# Nanobody substitutions against a bacterial MPN domain-containing protein

Target sequence: MADLNVEQAHILLMNQNFRLIKHVKLSEGGITDTSVDVRVMMKEAVTAGATIMALAHNHPSGSPAPSRADDELTRKVKQACDIMRIFFMDHVIVTDGSFYSYHDKGKL

Starting nanobody, numbered sequentially along the chain: QVQLQESGGGLVQAGGSLRLSCAASGSNPNFLTSTWYRQAPGKQREWVATMFFGGRTKYASSVEGRFTLSRDNAKNTVYLQMNSLKPEDTAVYYCNLEGFSQEYWGQGTQVTVSS

Here is the predicted structure of the unmutated complex.
Amino acid sequence: MADLNVEQAHILLMNQNFRLIKHVKLSEGGITDTSVDVRVMMKEAVTAGATIMALAHNHPSGSPAPSRADDELTRKVKQACDIMRIFFMDHVIVTDGSFYSYHDKGKL
Amino acid sequence: QVQLQESGGGLVQAGGSLRLSCAASGSNPNFLTSTWYRQAPGKQREWVATMFFGGRTKYASSVEGRFTLSRDNAKNTVYLQMNSLKPEDTAVYYCNLEGFSQEYWGQGTQVTVSS
């Protein structure tokens, strides 16, 4: 099993009935424009025929608090999804035993 | 290592209720989705319900309003509460967990609803 000691970013791609159709690992390492590319996220979503996307990544530090880079990525991917008519369901930051949900915190 | 144990199946009269459990043991894993499927004899496996990380739930139209997902994080267990059961709900029910690196399946639990 890949070790959650490394920061990873993943997307979940779903159809209009919220059924998972593809799970894509986007990157290892910190969230940056070069490591997590919204163009790649949109390509994967369109190619899969997805109408719903969720973004997930982990923080090896154990803190679920979002970074400024996390916030910026969230804003960009939400805007891209809006333009492409894909529902951006949530961005969830996962740690061992806890999580942060942008949707639940009203930040989408 | 994550291992899944499904339980709670059995025989019940129409209109009755059962609660299925899907317990993950070993490490304390974080999962992206938790999904129940069911398969009746001679039929294709059918999606029943999914809980997304963060607790959002979605249900197949055939069970919406009758079935409810819940989660106990302290026990690493997802529950499927099945109310107002009908004979057409008779099936083997499977729990699926999608993790960051791999997915996990339970072995299935039989639910039989007599008329």

All structures and changes in binding described here are computed by a model, and none is measured in the lab.

## CDR2 near the target's Met89

The first candidate combines F52S and R56K. The binder's Phe52 rests against target Met14, Phe18 and Met89, while its Arg56 hydrogen-bonds to the backbone of Met89 and contacts that residue and target His103. The candidate ranks worse than the starting design, which remains the reference. The model cannot place it reliably, perhaps because serine gives up a large nonpolar surface and lysine offers fewer hydrogen-bonding options than arginine.

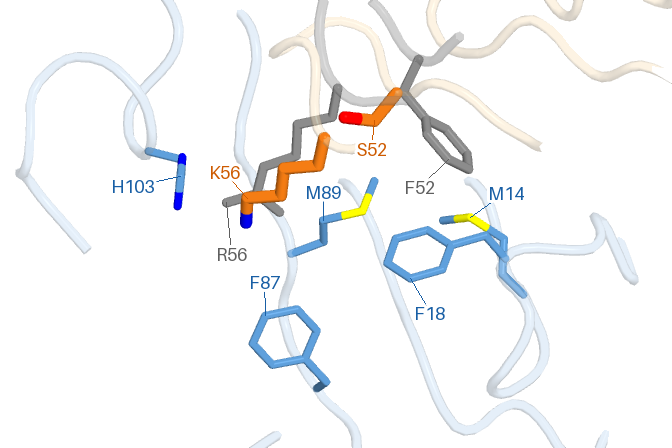
R56K and F52S near target Met14, Phe18, Met89 and His103, with old side chains gray, new ones orange and target residues blue. Throughout, dashed lines are the polar contacts of just the one model drawn; the description keeps to bonds found in a majority of the models.

N28H, R56Q and F100S come next. The binder's Asn28 only grazes target Asp96, Arg56 has the contacts just described, and Phe100 lies against target Leu4, His10 and Val94. This combination is predicted to weaken binding. Its position is uncertain, and losing either the arginine or the aromatic ring could be responsible.

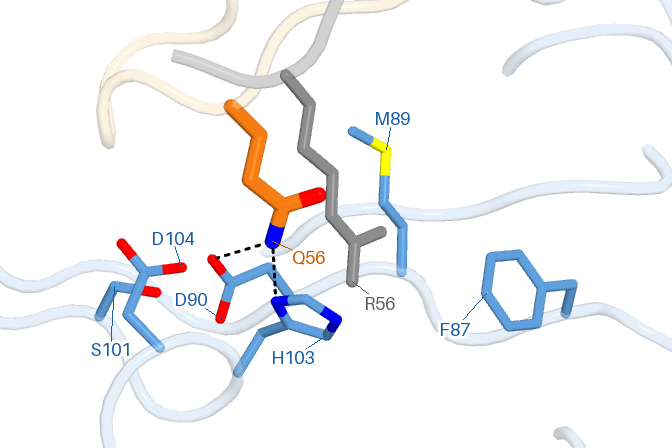
R56Q beside target Met89, Asp90 and His103.

K58W replaces a binder lysine that leans on target Phe18. It comes out ahead in the prediction and becomes the reference. Trp58 reaches both Phe18 and Met89 on the target, and its broad ring probably suits these nonpolar side chains better than a flexible, charged lysine. Nearby, the binder's Phe52 trades target Met14 and Phe18 for Leu12 and Ala54. Binder Trp47 also meets target Asn17, while binder Leu32 leaves target His23.

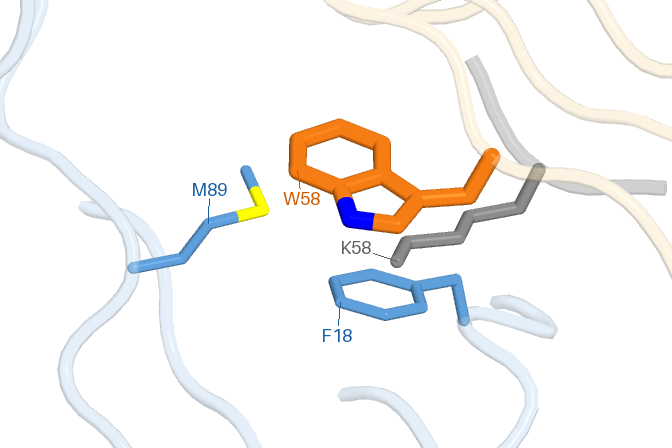
K58W beside target Phe18 and Met89.

Another candidate pairs F52W with R56N. In the reference, binder Phe52 sits among target Leu12, Ala54, Met89 and Val92, and binder Arg56 hydrogen-bonds to target His103 and the Met89 backbone. The pair ranks far worse, with no dependable pose. Tryptophan may be too bulky for that space, and asparagine may be too short to reach the arginine's partners.

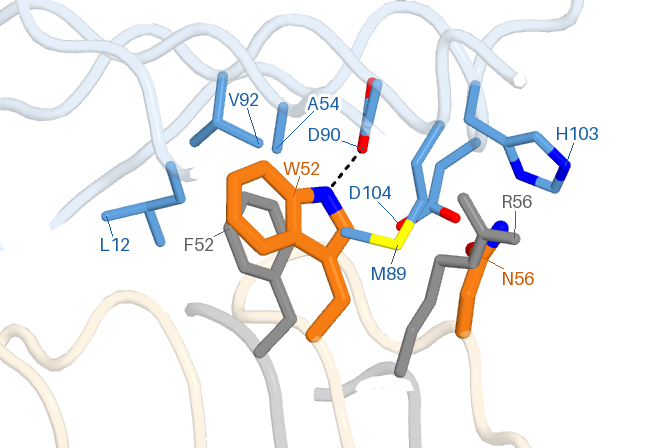
F52W and R56N near target Leu12, Ala54, Met89, Val92 and His103.

## The loops around the target's Leu12 and Val94

L32K and F100S alter the binder's Leu32, which touches target Leu12, and its Phe100, which covers target His10 and Val94. By the model, this candidate is much less likely to bind. No clear arrangement emerges, but both substitutions put polar groups where nonpolar side chains met the target, which plausibly costs packing.

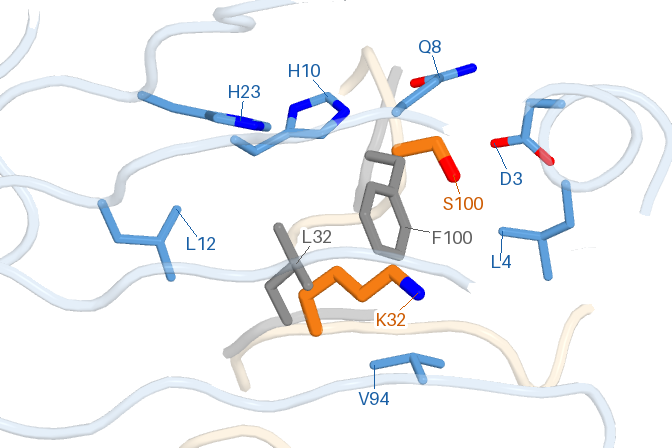
F100S and L32K laid onto the reference pose, near target His10, Leu12 and Val94.

N30R, T50L and F52H are tried together. Binder Asn30 contacts target Val94, Thr50 brushes target Phe18, and Phe52 occupies its mostly nonpolar site. The candidate comes out behind. Arg30 reaches target Leu4 and hydrogen-bonds to the Thr95 backbone, while Leu50 skims target Met14 and Phe18. His52 hydrogen-bonds to target Asp90 and keeps Val92 but loses Leu12, Ala54 and Met89, so the new bonds may not repay the lost packing.

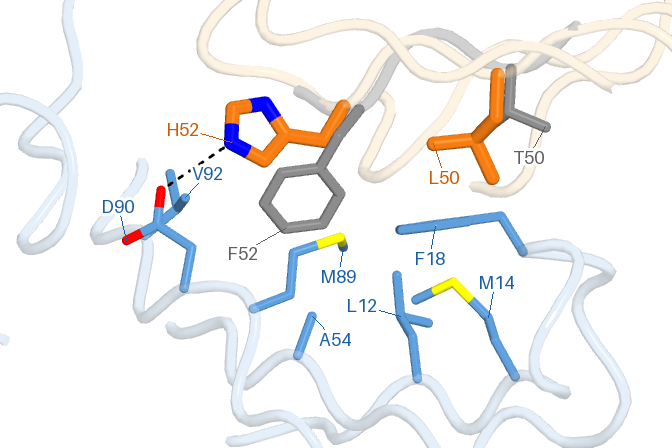
F52H and T50L near target Leu12, Phe18, Met89, Asp90 and Val92.

N30A, on its own, shortens the binder side chain resting on target Val94. It is predicted to weaken binding. Ala30 makes only faint contact with target Leu4 and Val94, and it has no polar group, either of which might account for the drop.

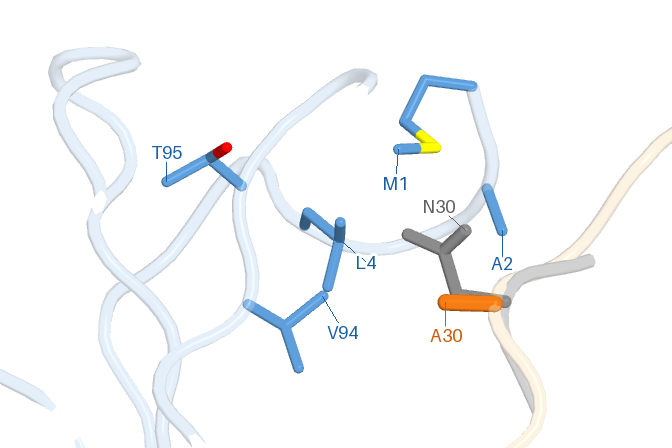
N30A near target Leu4, Val94 and Thr95.

The next candidate carries L32I, F53W and G54S. Binder Leu32 contacts target Leu12, Phe53 lies across target Val92, Val94 and Phe99, and Gly54 just reaches target Phe99 and Asp104. It ranks worse, and the model finds no convincing placement. The larger ring or isoleucine's different branching could disturb the fit, though the effects cannot be separated.

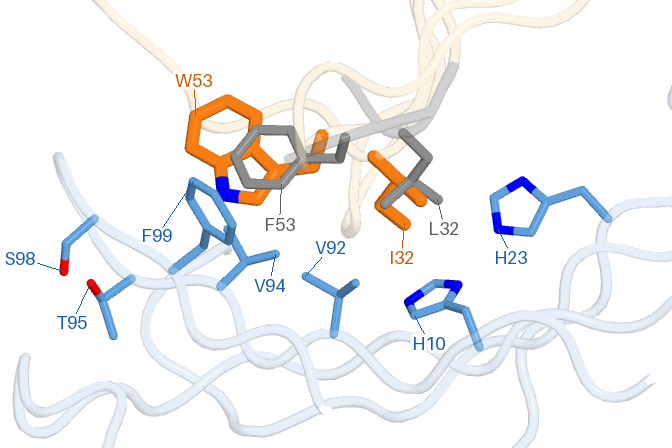
F53W and L32I near target His10, Val92, Val94 and Phe99.

F53E and R56Y replace the binder's ring on that same valine-rich patch and the arginine bonded to target Met89 and His103. The prediction puts this pair far behind the reference. Without a trustworthy pose, the likely explanation rests on chemistry: a carboxylate is costly to bury against valines, and tyrosine cannot reproduce arginine's hydrogen bonds.

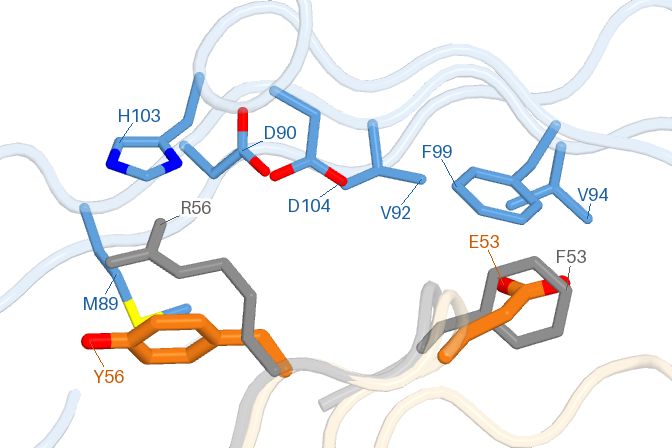
R56Y and F53E laid onto the reference pose, near target Met89, Val92, Val94, Phe99 and His103.

N30R, R56F and G99E change binder Asn30 on target Val94, the hydrogen-bonding Arg56, and Gly99, which lightly touches target His23. Together they are predicted to weaken binding greatly. The pose is unresolved. Phenylalanine cannot donate the bonds Arg56 made, although the other substitutions may also contribute.

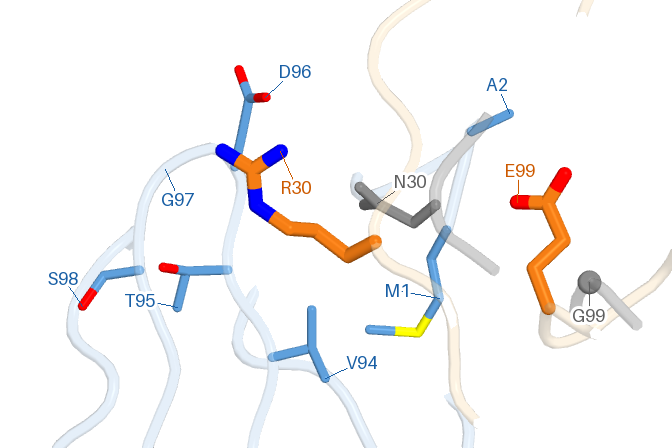
N30R and G99E, with target Val94, Thr95, Asp96 and Ser98.

N30Y puts an aromatic ring in place of the binder asparagine on target Val94. The candidate ranks about level with the reference and is not kept. Tyr30 spreads over target Leu4, Val94, Thr95 and Asp96, hydrogen-bonding to both the backbone and side chain of Asp96. These added contacts do not explain why the prediction holds steady.

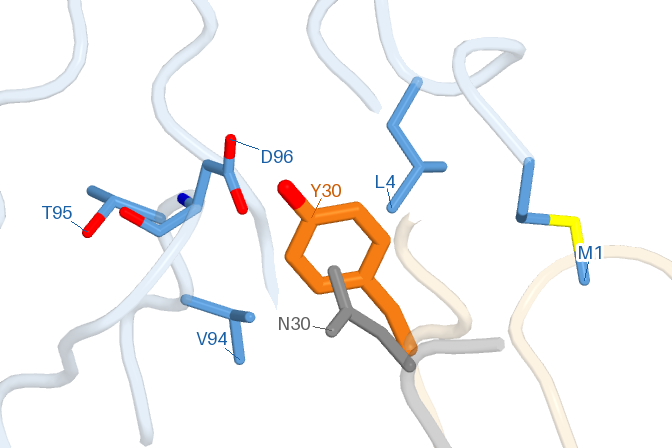
N30Y beside target Leu4, Val94, Thr95 and Asp96.

## CDR3 and its partners in CDR1 and CDR2

W58I, G99L and F100G affect binder Trp58 on target Phe18 and Met89, Gly99 near target His23, and Phe100 on target His10 and Val94. The resulting design is far less likely to bind, by the model. It has no settled pose, probably because aromatic surface is removed from separate parts of the interface at once.

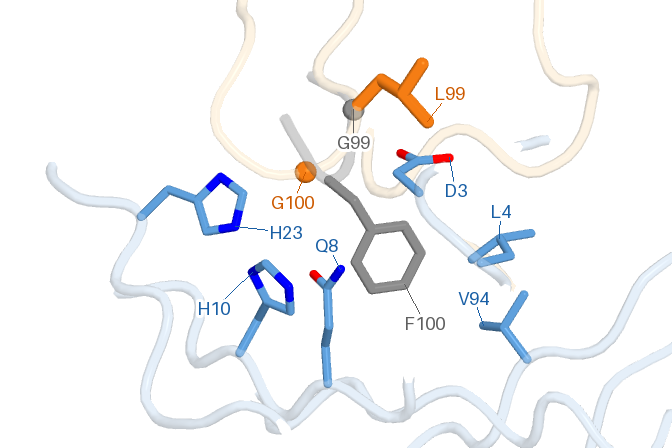
F100G and G99L laid onto the reference pose, near target His10, His23 and Val94.

N30L accompanies E98P in the following candidate. Binder Asn30 touches target Val94, while Glu98 lies against target Leu20 and His23 and hydrogen-bonds to the histidine. The pair ranks worse. Leu30 keeps Val94, but Pro98 retains only Leu20. Elsewhere, binder Thr50 gains target Phe18 and binder Phe52 loses target Leu12. The missing histidine bond is a plausible cause, as is proline's constraint on the backbone.

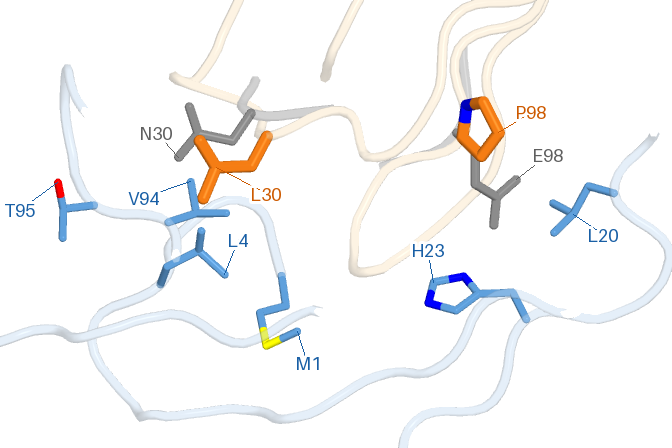
N30L and E98P near target Leu20, His23 and Val94.

T50L and S101Q lengthen binder side chains that scarcely reach the target, Thr50 near its Phe18 and Ser101 near its Asp3. They are predicted to strengthen binding, and both join K58W in the reference. Leu50 now packs against target Met14, and Gln101 hydrogen-bonds to target Gln8. Each seems to bridge a gap with matching chemistry, though neither is tested alone.

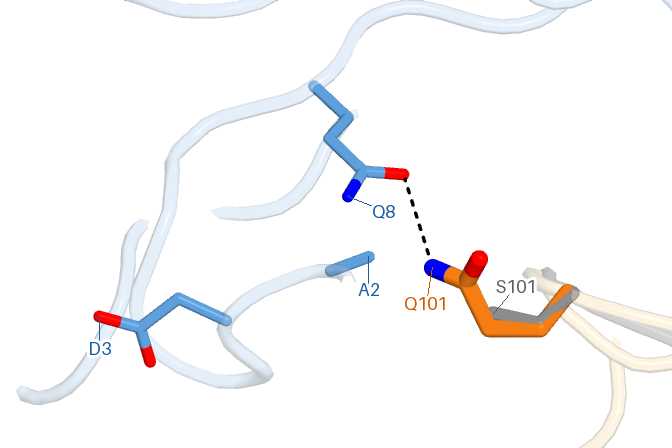
S101Q near target Ala2, Asp3 and Gln8.

## The surface around the target's Val92 and Phe99

A further candidate brings together N30R, F53I and G54T. Binder Asn30 now only brushes target Thr95, Phe53 covers target Val92, Val94 and Phe99, and Gly54 has slight contact with that phenylalanine. The candidate comes out far ahead in the prediction and becomes the reference.

Ile53 keeps both target valines while Thr54 takes over target Phe99, so these branched residues may fit the patch better than the ring and glycine did. Arg30 contacts target Val94 and hydrogen-bonds to the target's Ser98 backbone. Binder Leu32 gains target Ala56, and binder Arg56 bonds to target His103 while releasing the Met89 backbone. The gain cannot be assigned to any one substitution.

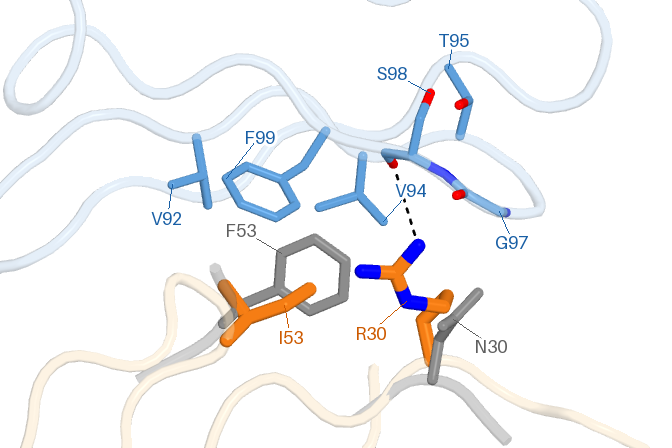
N30R and F53I near target Val92, Val94, Ser98 and Phe99.

F52H is then tried alone, where binder Phe52 contacts target Ala54, Met89, Asp90 and Val92. It is less likely to bind, by the model. His52 holds on to Met89 only, suggesting that a smaller, more polar ring fills this site poorly.

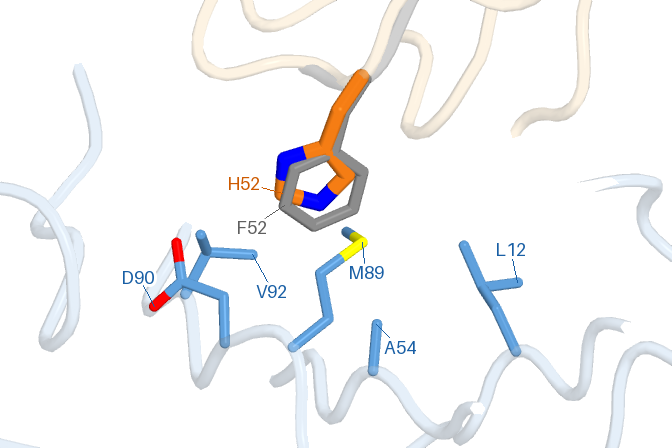
F52H among target Ala54, Met89, Asp90 and Val92.

L32Y, W58M and E98K replace binder Leu32 on target Leu12 and Ala56, Trp58 on target Phe18 and Met89, and Glu98 on target Leu20 and His23. This set ranks far worse, and its placement is unreliable. Crowding by tyrosine, loss of the tryptophan ring and charge reversal beside the histidine are all possible causes.

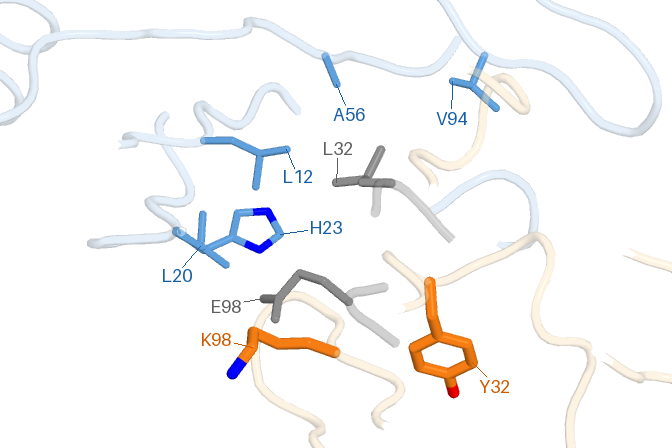
E98K and L32Y near target Leu12, Leu20, His23 and Ala56.

R30S and G99A change binder Arg30, which touches target Val94 and bonds to the target's Ser98 backbone, and binder Gly99, at the edge of target His23. The pair is predicted to strengthen binding, and both are kept. Ser30 merely skims target Val94 and Thr95, and Ala99 still only grazes His23, so the contacts do not account for the gain. Alanine might steady CDR3 by restricting its backbone.

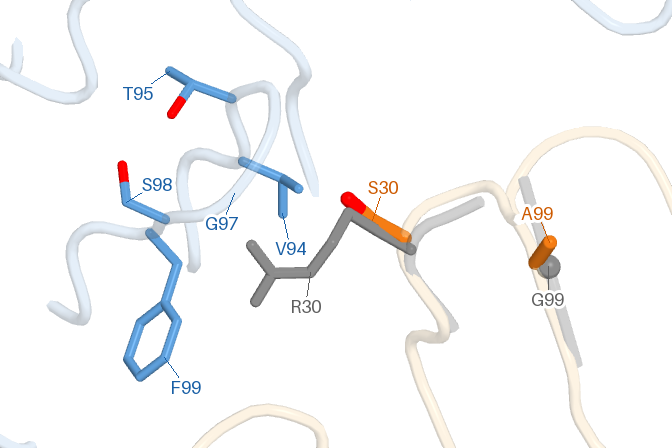
R30S and G99A, with target Val94, Thr95, Ser98 and Phe99.

## The assembled interface

That last candidate is the best overall. It carries N30S, T50L, F53I, G54T, K58W, G99A and S101Q, ranks far better than the start, and has a confidently modelled interface.

Final sequence: QVQLQESGGGLVQAGGSLRLSCAASGSNPSFLTSTWYRQAPGKQREWVALMFITGRTWYASSVEGRFTLSRDNAKNTVYLQMNSLKPEDTAVYYCNLEAFQQEYWGQGTQVTVSS

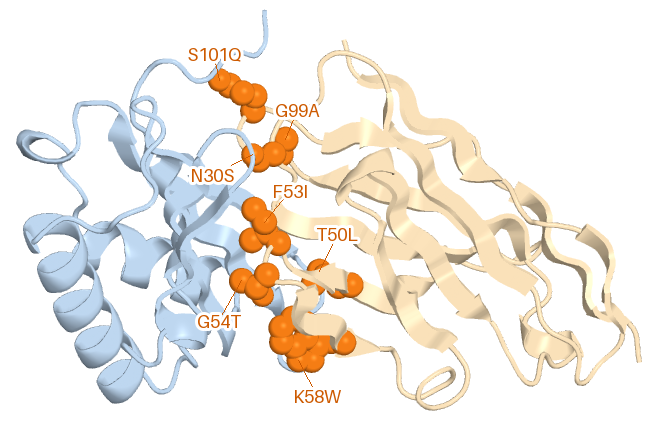
The final complex, with the target pale blue, the binder pale orange and side chains that differ from the start as orange spheres.

The predictions favor broad nonpolar coverage, much of it from CDR2. The clearest evidence comes from single substitutions: binder position 58 does better with tryptophan than lysine over target Phe18 and Met89, and position 52 with phenylalanine than histidine against target Ala54, Met89, Asp90 and Val92. The branched binder pair Ile53 and Thr54 suits target Val92, Val94 and Phe99, while binder Leu32 covers target Leu12 and Ala56.

In CDR3, the binder's Phe100 lies against target Leu4, His10, Ala56, His57, Asn58 and Val94. Its Gln101 ends up against target Ala2 and Leu4, without the earlier bond to Gln8. From the framework, Trp47 meets target Asn17 and Arg19.

The favored polar anchors are binder Arg56 on target His103 and binder Glu98 on target His23. Every candidate replacing either of these, Leu32 or Phe100 falls behind, although always with other substitutions present. Binder position 30 is more tolerant, and extra contacts there bring no dependable gain. The predictions argue against stripping the aromatic rings from binder positions 52, 58 and 100, placing charge on the target's nonpolar patches, or giving up the hydrogen bonds to its His23 and His103.